Fitting an antibody to a HicB antitoxin

The site on this type II toxin-antitoxin system HicB family antitoxin from Salinicoccus posed a problem of mixed chemistry. Aromatic and aliphatic side chains lay close to acidic ones, so a binder had to cover greasy surface without stranding charges away from water. Every structure and outcome here is a computational prediction, and none comes from an assay.

The target sequence: MRTVDDQMNLNYEVIVAEERDFDGTVYYVAFHEELFGIEGVGDTKEEAIQDLKQSKEIWFRNMIENDDYVPLPKNFER

The starting antibody Fv: VH: EVQLVESGGGLVQPGGSLRLSCAASGFSLSNANMHWVRQAPGKGLEWVASIKSDGRTKYYADSVKGRFTISADTSKNTAYLQMNSLRAEDTAVYYCARASHRPYQPIDYWGQGTLVTVSS VL: DIQMTQSPSSLSASVGDRVTITCRASQSIGLLLAWYQQKPGKAPKLLIYSALFLQSGVPSRFSGSRSGTDFTLTISSLQPEDFATYYCQQYGSYPYTFGQGTKVEIK

Modelled complex:
């Protein structure tokens, strides 16, 4: 049985990008290349990663509830 | 503050040409994918063209292929839409729009548009 | 090409009403759907991205959902400033395509 918790525990690589507002204020965007359309945003890398985790849970729940394809991590072993 | 300011619209006869400009501020075109979306009077939104942040990868709606060319000049932070062989059905407000260059990002900022009228 | 079929084309509602607008994709787009609000004479404004997520600065009365290729924008309690035209748009593949729009009018 595939669950949201199962997907949340898979080893997706987190990529964090530094971004700047128009006034030069630095903020961070966190995402996974395999999971398109979702990001986390924060004033620190840690906040962005936590925001991503929340969005990722919602994303997985929707995909699993719709019996939709969920990409595996790039380095996932069979 | 992200801003997109379109210019270059106007009245033109069928078969004519116009060049639209979209001056961007608050971000660099090298970090964005740029789009042109049009809206005929009283009608819905129609995507027209896109240019990726690399300044080279371009996409066009079938209705404008061969007639319109999207381009970007990063030194002026400005995107362009060259419109040739204009037809009456090209009459619309043309919006410049941006998305972050990261994969699968939505259009998140729009300009206020510039009106193109193609009429005899 | 992916066609987006939006319904209804217009609706009348009162302040405080729950409003639901639907959009159907002609083929799978996953969650790569956005909802836009457009007021007369103004540019569209992003409300919902990736079908489910509220854009920063957008009131929480707006929400999005998805079941298969059917997508829904819900306004839980309509406010005077919500009378506008709403568009869905898929951004999973080129050409990008919009729904035909739903005009929400005051009753």
């Amino acid at each position: 049985m595939r669950t949201v918790d199962d997907q949340m525990n898979l080893n997706y690589e987190v990529i964090v990008a530094e971004e700047r507002d128009f006034d030069g204020t630095v903020y961070y965007v966190a995402f996974h290349e395999e999971l398109f359309g979702i990001e986390g945003v924060g004033d620190t890398k840690e906040e962005a990663i936590q925001d991503l985790k929340q969005s990722k849970e919602i994303w997985f729940r929707n995909m699993i509830e719709n019996d939709d394809y969920v990409p595996l991590p790039k380095n996932f072993e069979r | 503050e992200v801003q997109l300011v379109e210019s270059g619209g106007g009245l033109v006869q069928p078969g004519g040409s116009l060049r639209l400009s979209c001056a961007a501020s608050g971000f660099s075109l090298s970090n964005a994918n740029m789009h042109w979306v049009r809206q005929a009077p009283g009608k819905g939104l129609e995507w027209v063209a896109s240019i990726k942040s690399d300044g080279r990868t371009k996409y066009y709606a079938d209705s404008v292929k061969g007639r319109f060319t999207i381009s970007a000049d990063t030194s002026k932070n400005t995107a362009y839409l060259q419109m040739n062989s204009l037809r009456a059905e090209d009459t619309a407000v043309y919006y410049c729009a941006r998305a972050s260059h990261r994969p699968y990002q939505p259009i998140d900022y729009w300009g206020q548009g510039t009106l193109v009228t193609v009429s005899s | 090409d992916i066609q987006m079929t939006q319904s209804p084309s217009s609706l009348s509602a009162s302040v405080g009403d729950r409003v639901t607008i639907t959009c159907r994709a002609s083929q799978s787009i996953g969650l790569l759907l956005a909802w836009y609000q457009q007021k007369p004479g103004k540019a569209p404004k992003l409300l919902i991205y990736s079908a489910l997520f509220l854009q920063s600065g957008v009131p929480s009365r707006f929400s999005g959902s998805r079941s298969g290729t059917d997508f829904t924008l819900t306004i839980s309690s309509l406010q005077p400033e919500d009378f506008a035209t709403y568009y869905c748009q898929q951004y999973g593949s080129y050409p990008y395509t919009f729904g035909q729009g739903t005009k929400v009018e005051i009753k």

Residues are numbered sequentially along each chain. At the start, the light chain lay against the target helix bearing Trp59 and Met63, while heavy-chain CDR-H3 reached the target's Phe31, Phe36, Glu19 and Glu39.

1. Carrying heavy-chain Arg102Gln and Tyr104Leu, the antibody was predicted to be a weaker binder than the starting design. In CDR-H3, Arg102 had formed salt bridges with target Glu19 and Glu39 and rested on Val29 and Phe31, while Tyr104 touched target Phe36. The candidate could not be placed reliably on the target. Losing a positive charge beside acids may have hurt, though the mutations were not separated.

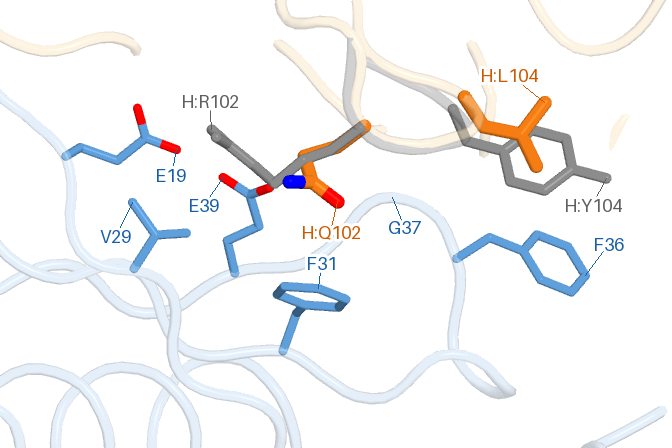
Heavy-chain Arg102Gln and Tyr104Leu laid onto the earlier pose near target Glu19, Phe36 and Glu39, with old side chains gray, new ones orange and target residues blue. The close-ups each come from a single predicted structure, whose polar contacts are dashed; only those that persist from model to model count as bonds in the text.

2. Where heavy-chain Gln105Met was made, predicted affinity climbed. This CDR-H3 glutamine had hydrogen-bonded to target Glu39, and methionine packed against the same residue instead. An exposed hydrogen bond competes with water, so flexible nonpolar contact may have been worth more. This became the best design so far.

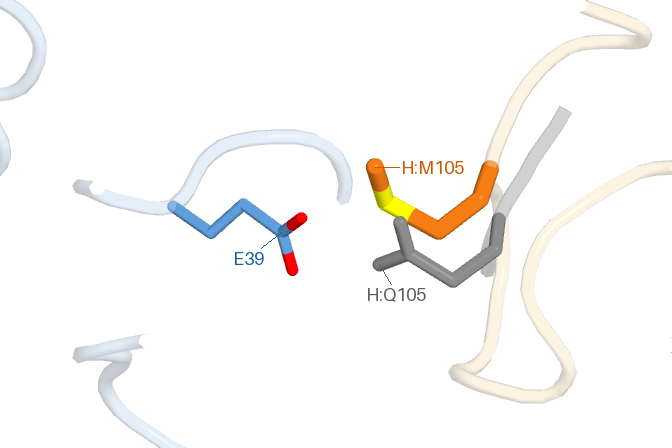
Heavy-chain Gln105Met beside target Glu39.

3. Modelling placed heavy-chain Tyr104Trp with light-chain Ser50Glu below the best design so far. Tyr104 had lain on target Phe36, and Ser50, in CDR-L2, had grazed target Gly37, Ile38 and Trp59. No dependable pose emerged. Glutamate may have suited that uncharged patch poorly, or tryptophan may have been too bulky.

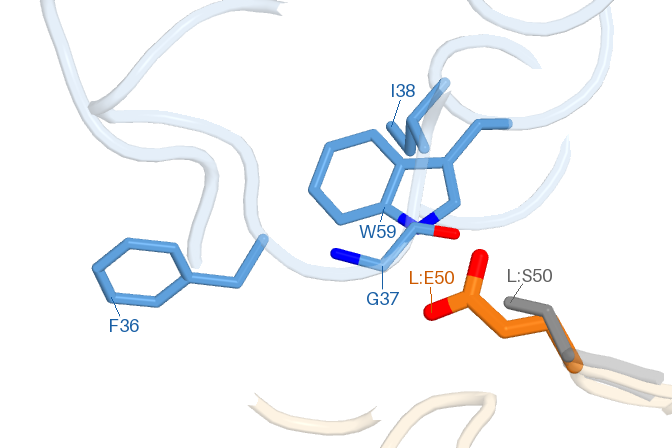
Light-chain Ser50Glu near target Gly37, Ile38 and Trp59.

4. On this prediction, heavy-chain Gly26Tyr with light-chain Phe53Thr would make binding much weaker. Gly26, in CDR-H1, had made no lasting contact, but Phe53, in CDR-L2, had nestled among target Ile38, Ser55, Ile58 and Trp59. The candidate's placement was uncertain. Threonine covers far less surface than a ring, making it the likelier, though unproven, cause.

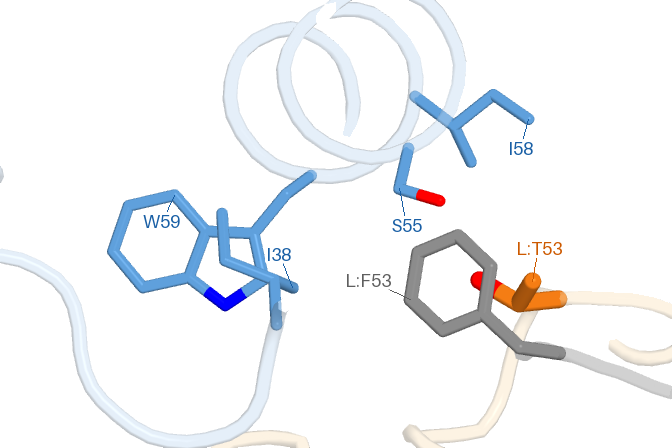
Light-chain Phe53Thr among target Ile38, Ser55, Ile58 and Trp59.

5. For heavy-chain Arg102Gln with light-chain Leu32Tyr, the computed call was much worse. Arg102 had paired with target Glu19 and leaned on Phe31, while Leu32, in CDR-L1, only brushed target Gly37. With no trustworthy pose, the lost charge and the larger ring both remained suspects.

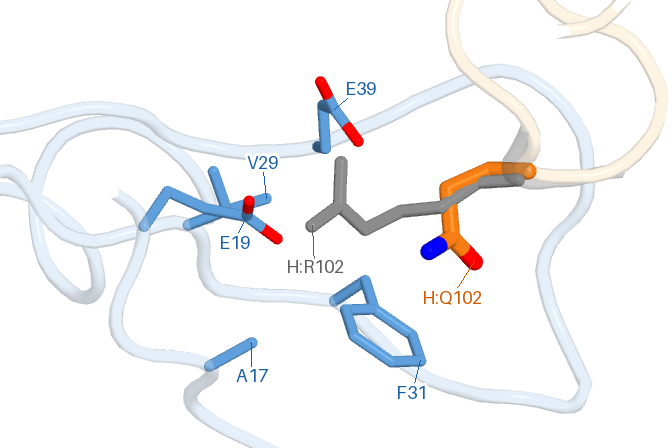
Heavy-chain Arg102Gln laid onto the earlier pose near target Glu19, Phe31 and Glu39.

6. The predicted effect of heavy-chain Arg102Phe with light-chain Leu31Gly, Tyr49Ala and Leu52Ile was that binding got far weaker. Arg102's salt bridge was no longer possible, and glycine removed a CDR-L1 side chain that had covered target Trp59, Asn62 and Met63. Leu52 had touched target Asn62, and framework Tyr49 had skimmed target Gly37. The complex was left unresolved, and no single mutation could be blamed.

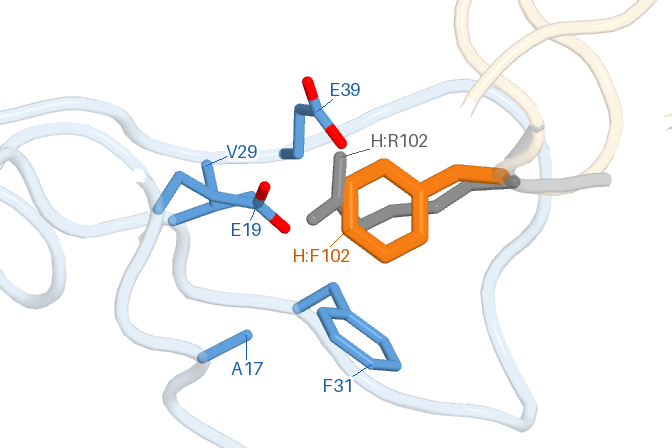
Heavy-chain Arg102Phe laid onto the earlier pose near target Glu19, Val29 and Phe31.

7. Carrying heavy-chain Tyr104Lys, the antibody was expected to be a stronger binder than the best design so far. Lysine packed on target Phe36 as tyrosine had, and neighbouring heavy-chain Pro103 joined it there. Lysine's hydrocarbon stem can lie against a ring, and its charge may have suited this acidic target, although no new salt bridge appeared. The mutation was carried forward.

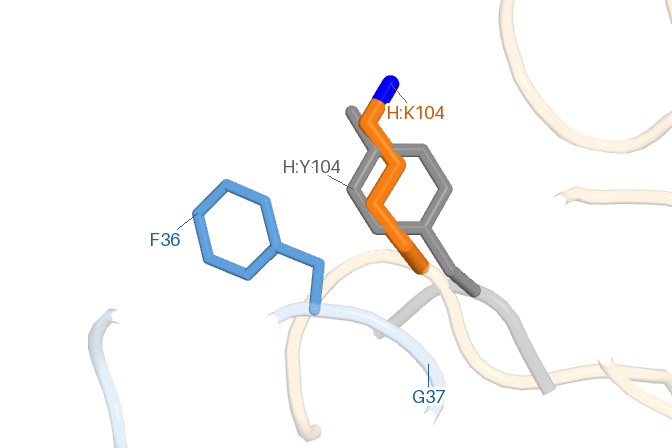
Heavy-chain Tyr104Lys beside target Phe36 and Gly37.

8. Where light-chain Gly30Trp and Leu32Pro were made, modelled affinity fell steeply. These CDR-L1 positions had made only glancing contact, with target Asp68 and Gly37 respectively, and the candidate found no convincing pose. Tryptophan could have crowded the interface, or proline could have distorted the loop carrying light-chain Leu31.

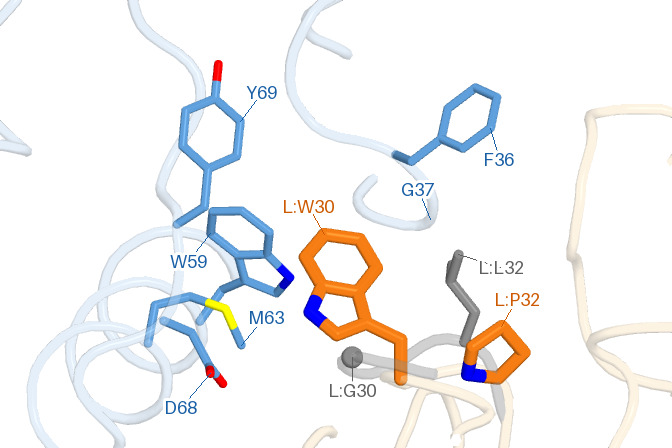
Light-chain Gly30Trp and Leu32Pro near target Phe36, Gly37, Met63 and Asp68.

9. The prediction put heavy-chain Arg102Lys with light-chain Leu31Gln, Ser50Arg and Phe53Tyr far below the best design so far. Lysine kept the charge that had paired with target Glu19 and Glu39. But Leu31 and Phe53, both on target Trp59, became more polar, and a long arginine replaced the serine hydrogen-bonded to the backbone of target Gly37. Without a reliable pose, these effects could not be untangled.

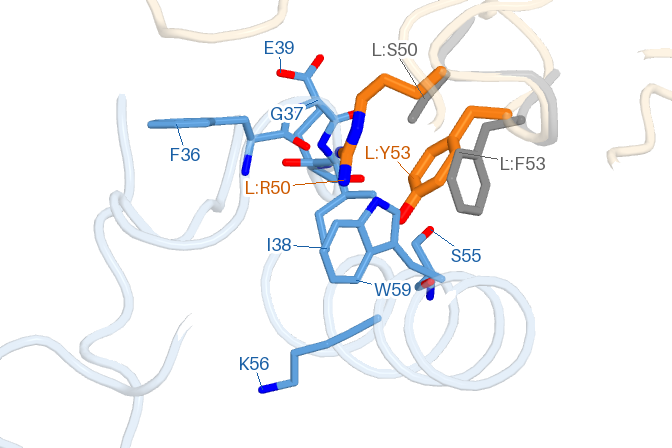
Light-chain Phe53Tyr and Ser50Arg laid onto the earlier pose near target Gly37, Ile38 and Trp59.

10. On this prediction, heavy-chain Tyr109Lys would make binding about the same. Neither side chain, at the end of CDR-H3, held a steady contact with the target. Adding positive charge was evidently not enough here, and the mutation was not kept.

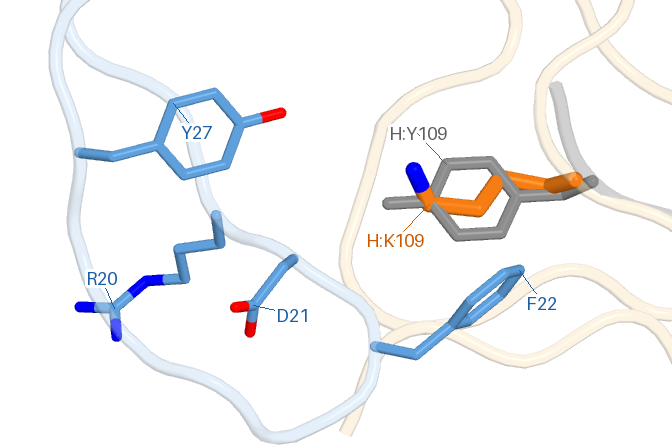
Heavy-chain Tyr109Lys with target Arg20, Asp21, Phe22 and Tyr27.

11. For heavy-chain Tyr109Trp, the computed call was no real difference. The larger ring reached target Phe22, which tyrosine had not steadily touched. The contacts did not explain why this brought no gain, and Tyr109 stayed.

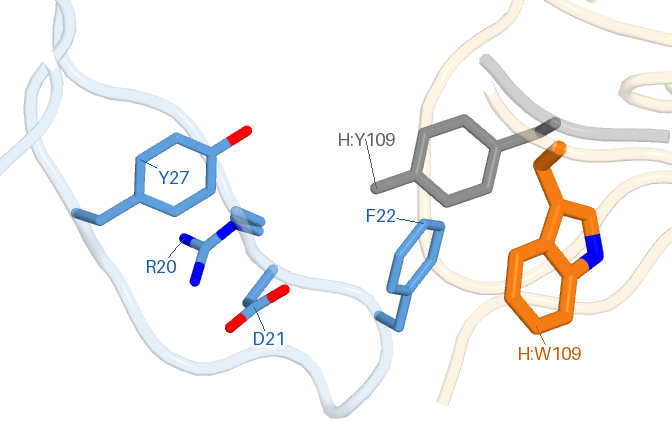
Heavy-chain Tyr109Trp near target Phe22 and Tyr27.

12. The expected effect of light-chain Phe53Asn was that binding got weaker. Asparagine hydrogen-bonded to target Trp59 and packed against it, but gave up target Ile38, Ser55 and Ile58. The pose shifted, and light-chain Ser50 lost its bond to target Gly37. New heavy-chain contacts with target Glu19, Phe22 and Glu39 did not compensate, suggesting that the ring had helped seat the whole antibody.

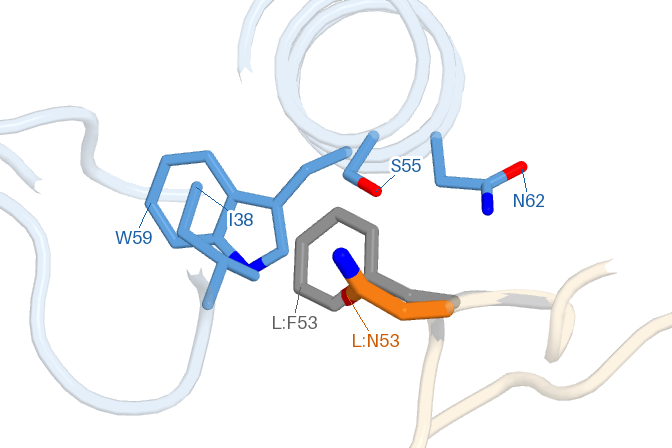
Light-chain Phe53Asn near target Ile38, Ser55 and Trp59, with the old binder laid onto the new pose.

13. Carrying heavy-chain Lys104Tyr and Met105Asn with light-chain Leu31Tyr and Leu52Asn, the antibody was predicted to be a far weaker binder than the best design so far. The old residues had packed on target Phe36 and Glu39 and on the helix around Trp59 and Asn62. No credible pose remained. Making nonpolar contacts more polar may have been costly, but no mutation was isolated.

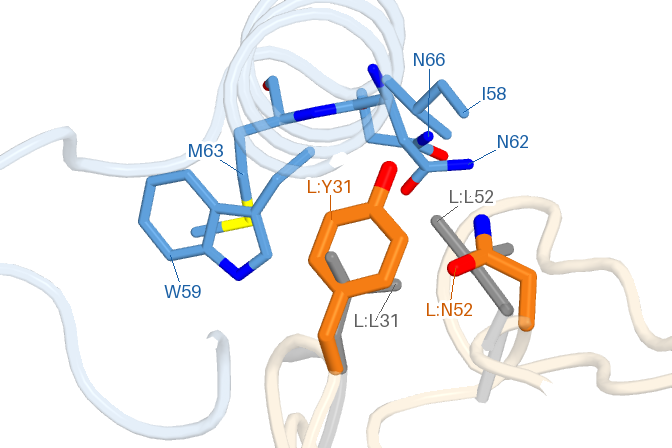
Light-chain Leu31Tyr and Leu52Asn laid onto the earlier pose near target Trp59, Asn62 and Met63.

14. Where heavy-chain Gly26Phe and light-chain Gly30Val were made, predicted affinity climbed sharply. Both glycines had offered little or no contact. Now Phe26 packed on target Phe22, which heavy-chain Glu1 released, and Val30 touched target Phe36 and Met63. Light-chain Leu32 and Leu52 also reached target Phe36 and Ile58 respectively, while heavy-chain Pro103 left Phe36 and light-chain Leu31 left target Asn62. Covering more hydrophobic surface probably explained the gain. Both mutations were kept, their separate shares unknown.

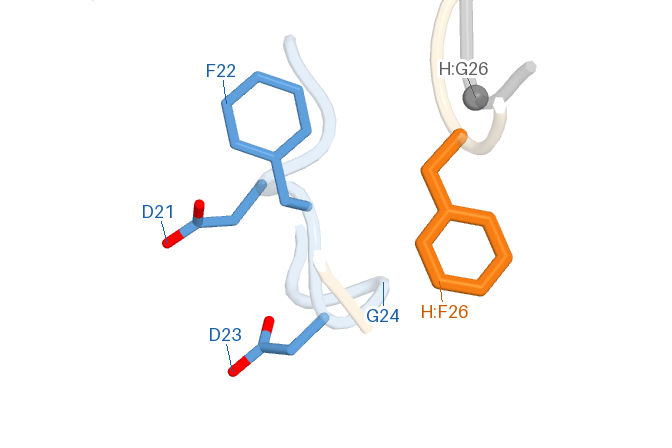
Heavy-chain Gly26Phe beside target Asp21, Phe22 and Asp23.

15. Modelling placed heavy-chain Asn33Asp, His101Lys and Lys104Tyr with light-chain Gly92Leu above the best design so far. The restored Tyr104 packed on target Phe36, as lysine had. The other positions had no steady target contact before or after, and heavy-chain Arg102 lost its salt bridge to target Glu19. The contacts did not account for the improvement, and all four mutations went forward together.

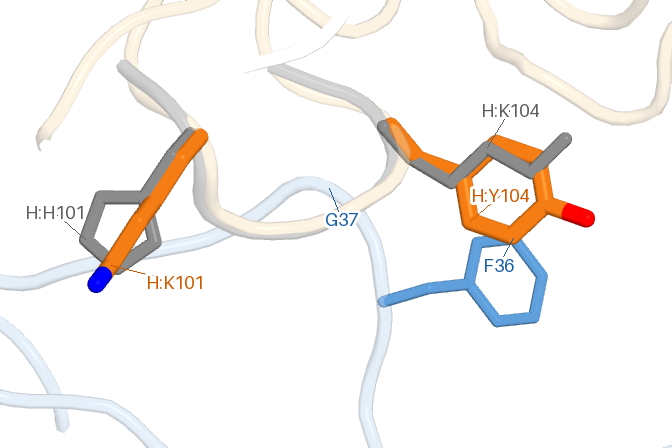
Heavy-chain Lys104Tyr and His101Lys with target Phe36 and Gly37.

16. On this prediction, light-chain Phe53Asp would make binding weaker. Aspartate hydrogen-bonded to target Ser55 and still touched Ile58, but left Ile38 and Trp59. Light-chain Arg66 also lost a backbone hydrogen bond with target Asn62, despite gains along the heavy chain. As with asparagine, a polar bond seemed a poor exchange for the ring's packing.

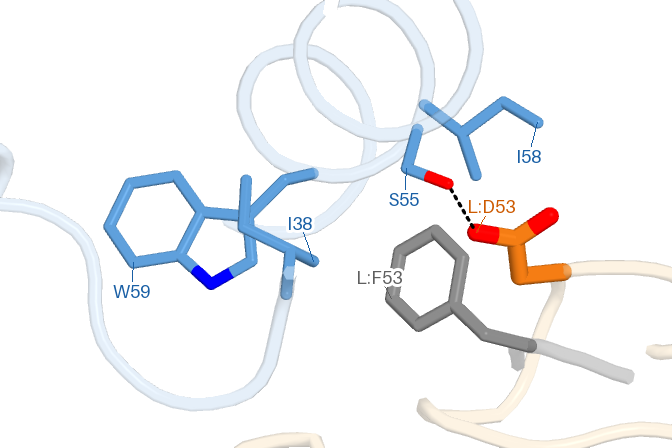
Light-chain Phe53Asp among target Ile38, Ser55, Ile58 and Trp59.

17. For light-chain Ser50His with Phe53Trp, the computed call was much worse. Histidine touched target Gly37 without serine's hydrogen bond, and tryptophan kept target Ser55 and Ile58 but not Ile38 or Trp59. Heavy-chain Met105 came off target Gly37 and Glu39, and light-chain Leu31 off target Met63, although heavy-chain Arg102 regained target Glu19. The larger side chains together may have propped the surfaces apart.

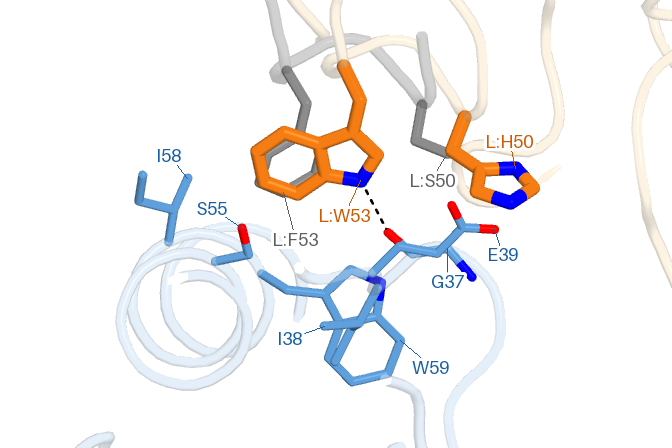
Light-chain Phe53Trp and Ser50His near target Gly37, Ile38, Ile58 and Trp59.

18. The predicted effect of heavy-chain Arg102Gly with light-chain Tyr49Phe was that binding got far weaker. Glycine gave up the salt bridge to target Glu39 and scarcely reached Phe31. Position 49 had only skimmed the target and still did. Heavy-chain Pro103 picked up target Phe31, Glu33 and Phe36, while light-chain Arg66 lost its backbone bond with target Asn62. Losing arginine was the more plausible cause, though it was not tested alone.

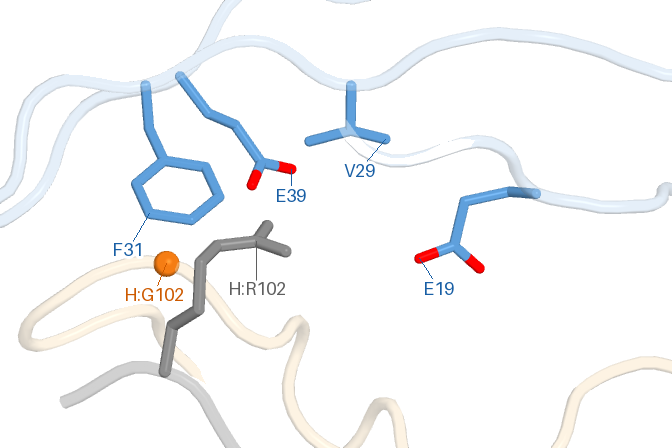
Heavy-chain Arg102Gly near target Glu19, Phe31 and Glu39.

The best design overall was candidate 15, which had a confidently modelled interface and was predicted to bind far better than the start. It carried heavy-chain Gly26Phe, Asn33Asp, His101Lys and Gln105Met and light-chain Gly30Val and Gly92Leu, with heavy-chain position 104 back at tyrosine.

The final sequence: VH: EVQLVESGGGLVQPGGSLRLSCAASFFSLSNADMHWVRQAPGKGLEWVASIKSDGRTKYYADSVKGRFTISADTSKNTAYLQMNSLRAEDTAVYYCARASKRPYMPIDYWGQGTLVTVSS VL: DIQMTQSPSSLSASVGDRVTITCRASQSIVLLLAWYQQKPGKAPKLLIYSALFLQSGVPSRFSGSRSGTDFTLTISSLQPEDFATYYCQQYLSYPYTFGQGTKVEIK

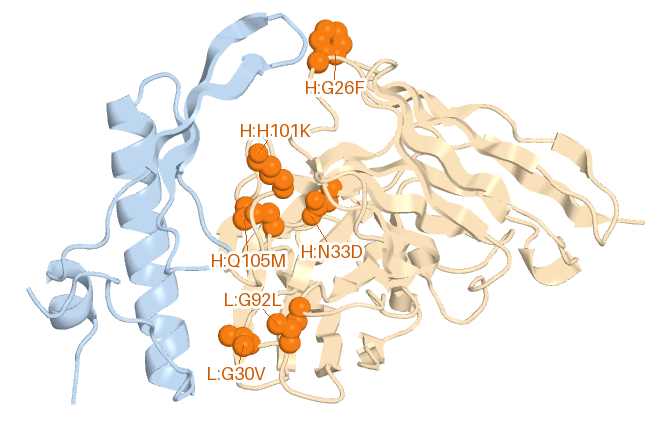
The whole final complex, with the target pale blue, the binder pale orange and side chains that differ from the start as orange spheres.

For this target, the predictions favored close nonpolar packing supported by well-placed polar contacts. The clearest preference was for phenylalanine at light-chain 53, against target Ile38, Ser55, Ile58 and Trp59. Around it, the best design used valine at light-chain 30 and leucines at 31, 32 and 52 to cover target Phe36 and the helix. A small serine at light-chain 50 bonded to the backbone of target Gly37. Light-chain framework Arg66 and Gly68, never varied, held target Asn62, Asn66 and Asp68 between them.

On the heavy chain, the predictions favored methionine over glutamine at 105, against target Glu39, and accepted lysine or tyrosine at 104, on target Phe36. Phenylalanine at 26, on target Phe22, arrived with light-chain Val30 in the largest gain. Arginine at 102 offered both charge for target Glu39 and packing for Phe31, and every candidate replacing it fared worse, though always alongside other mutations.

The predictions argued against small polar residues at light-chain 53 and, less directly, against enlarging light-chain 50 or giving up the leucines along the helix. Neither charge nor bulk at heavy-chain 109 helped, and new hydrogen bonds did not repay the loss of a well-fitted hydrophobic side chain.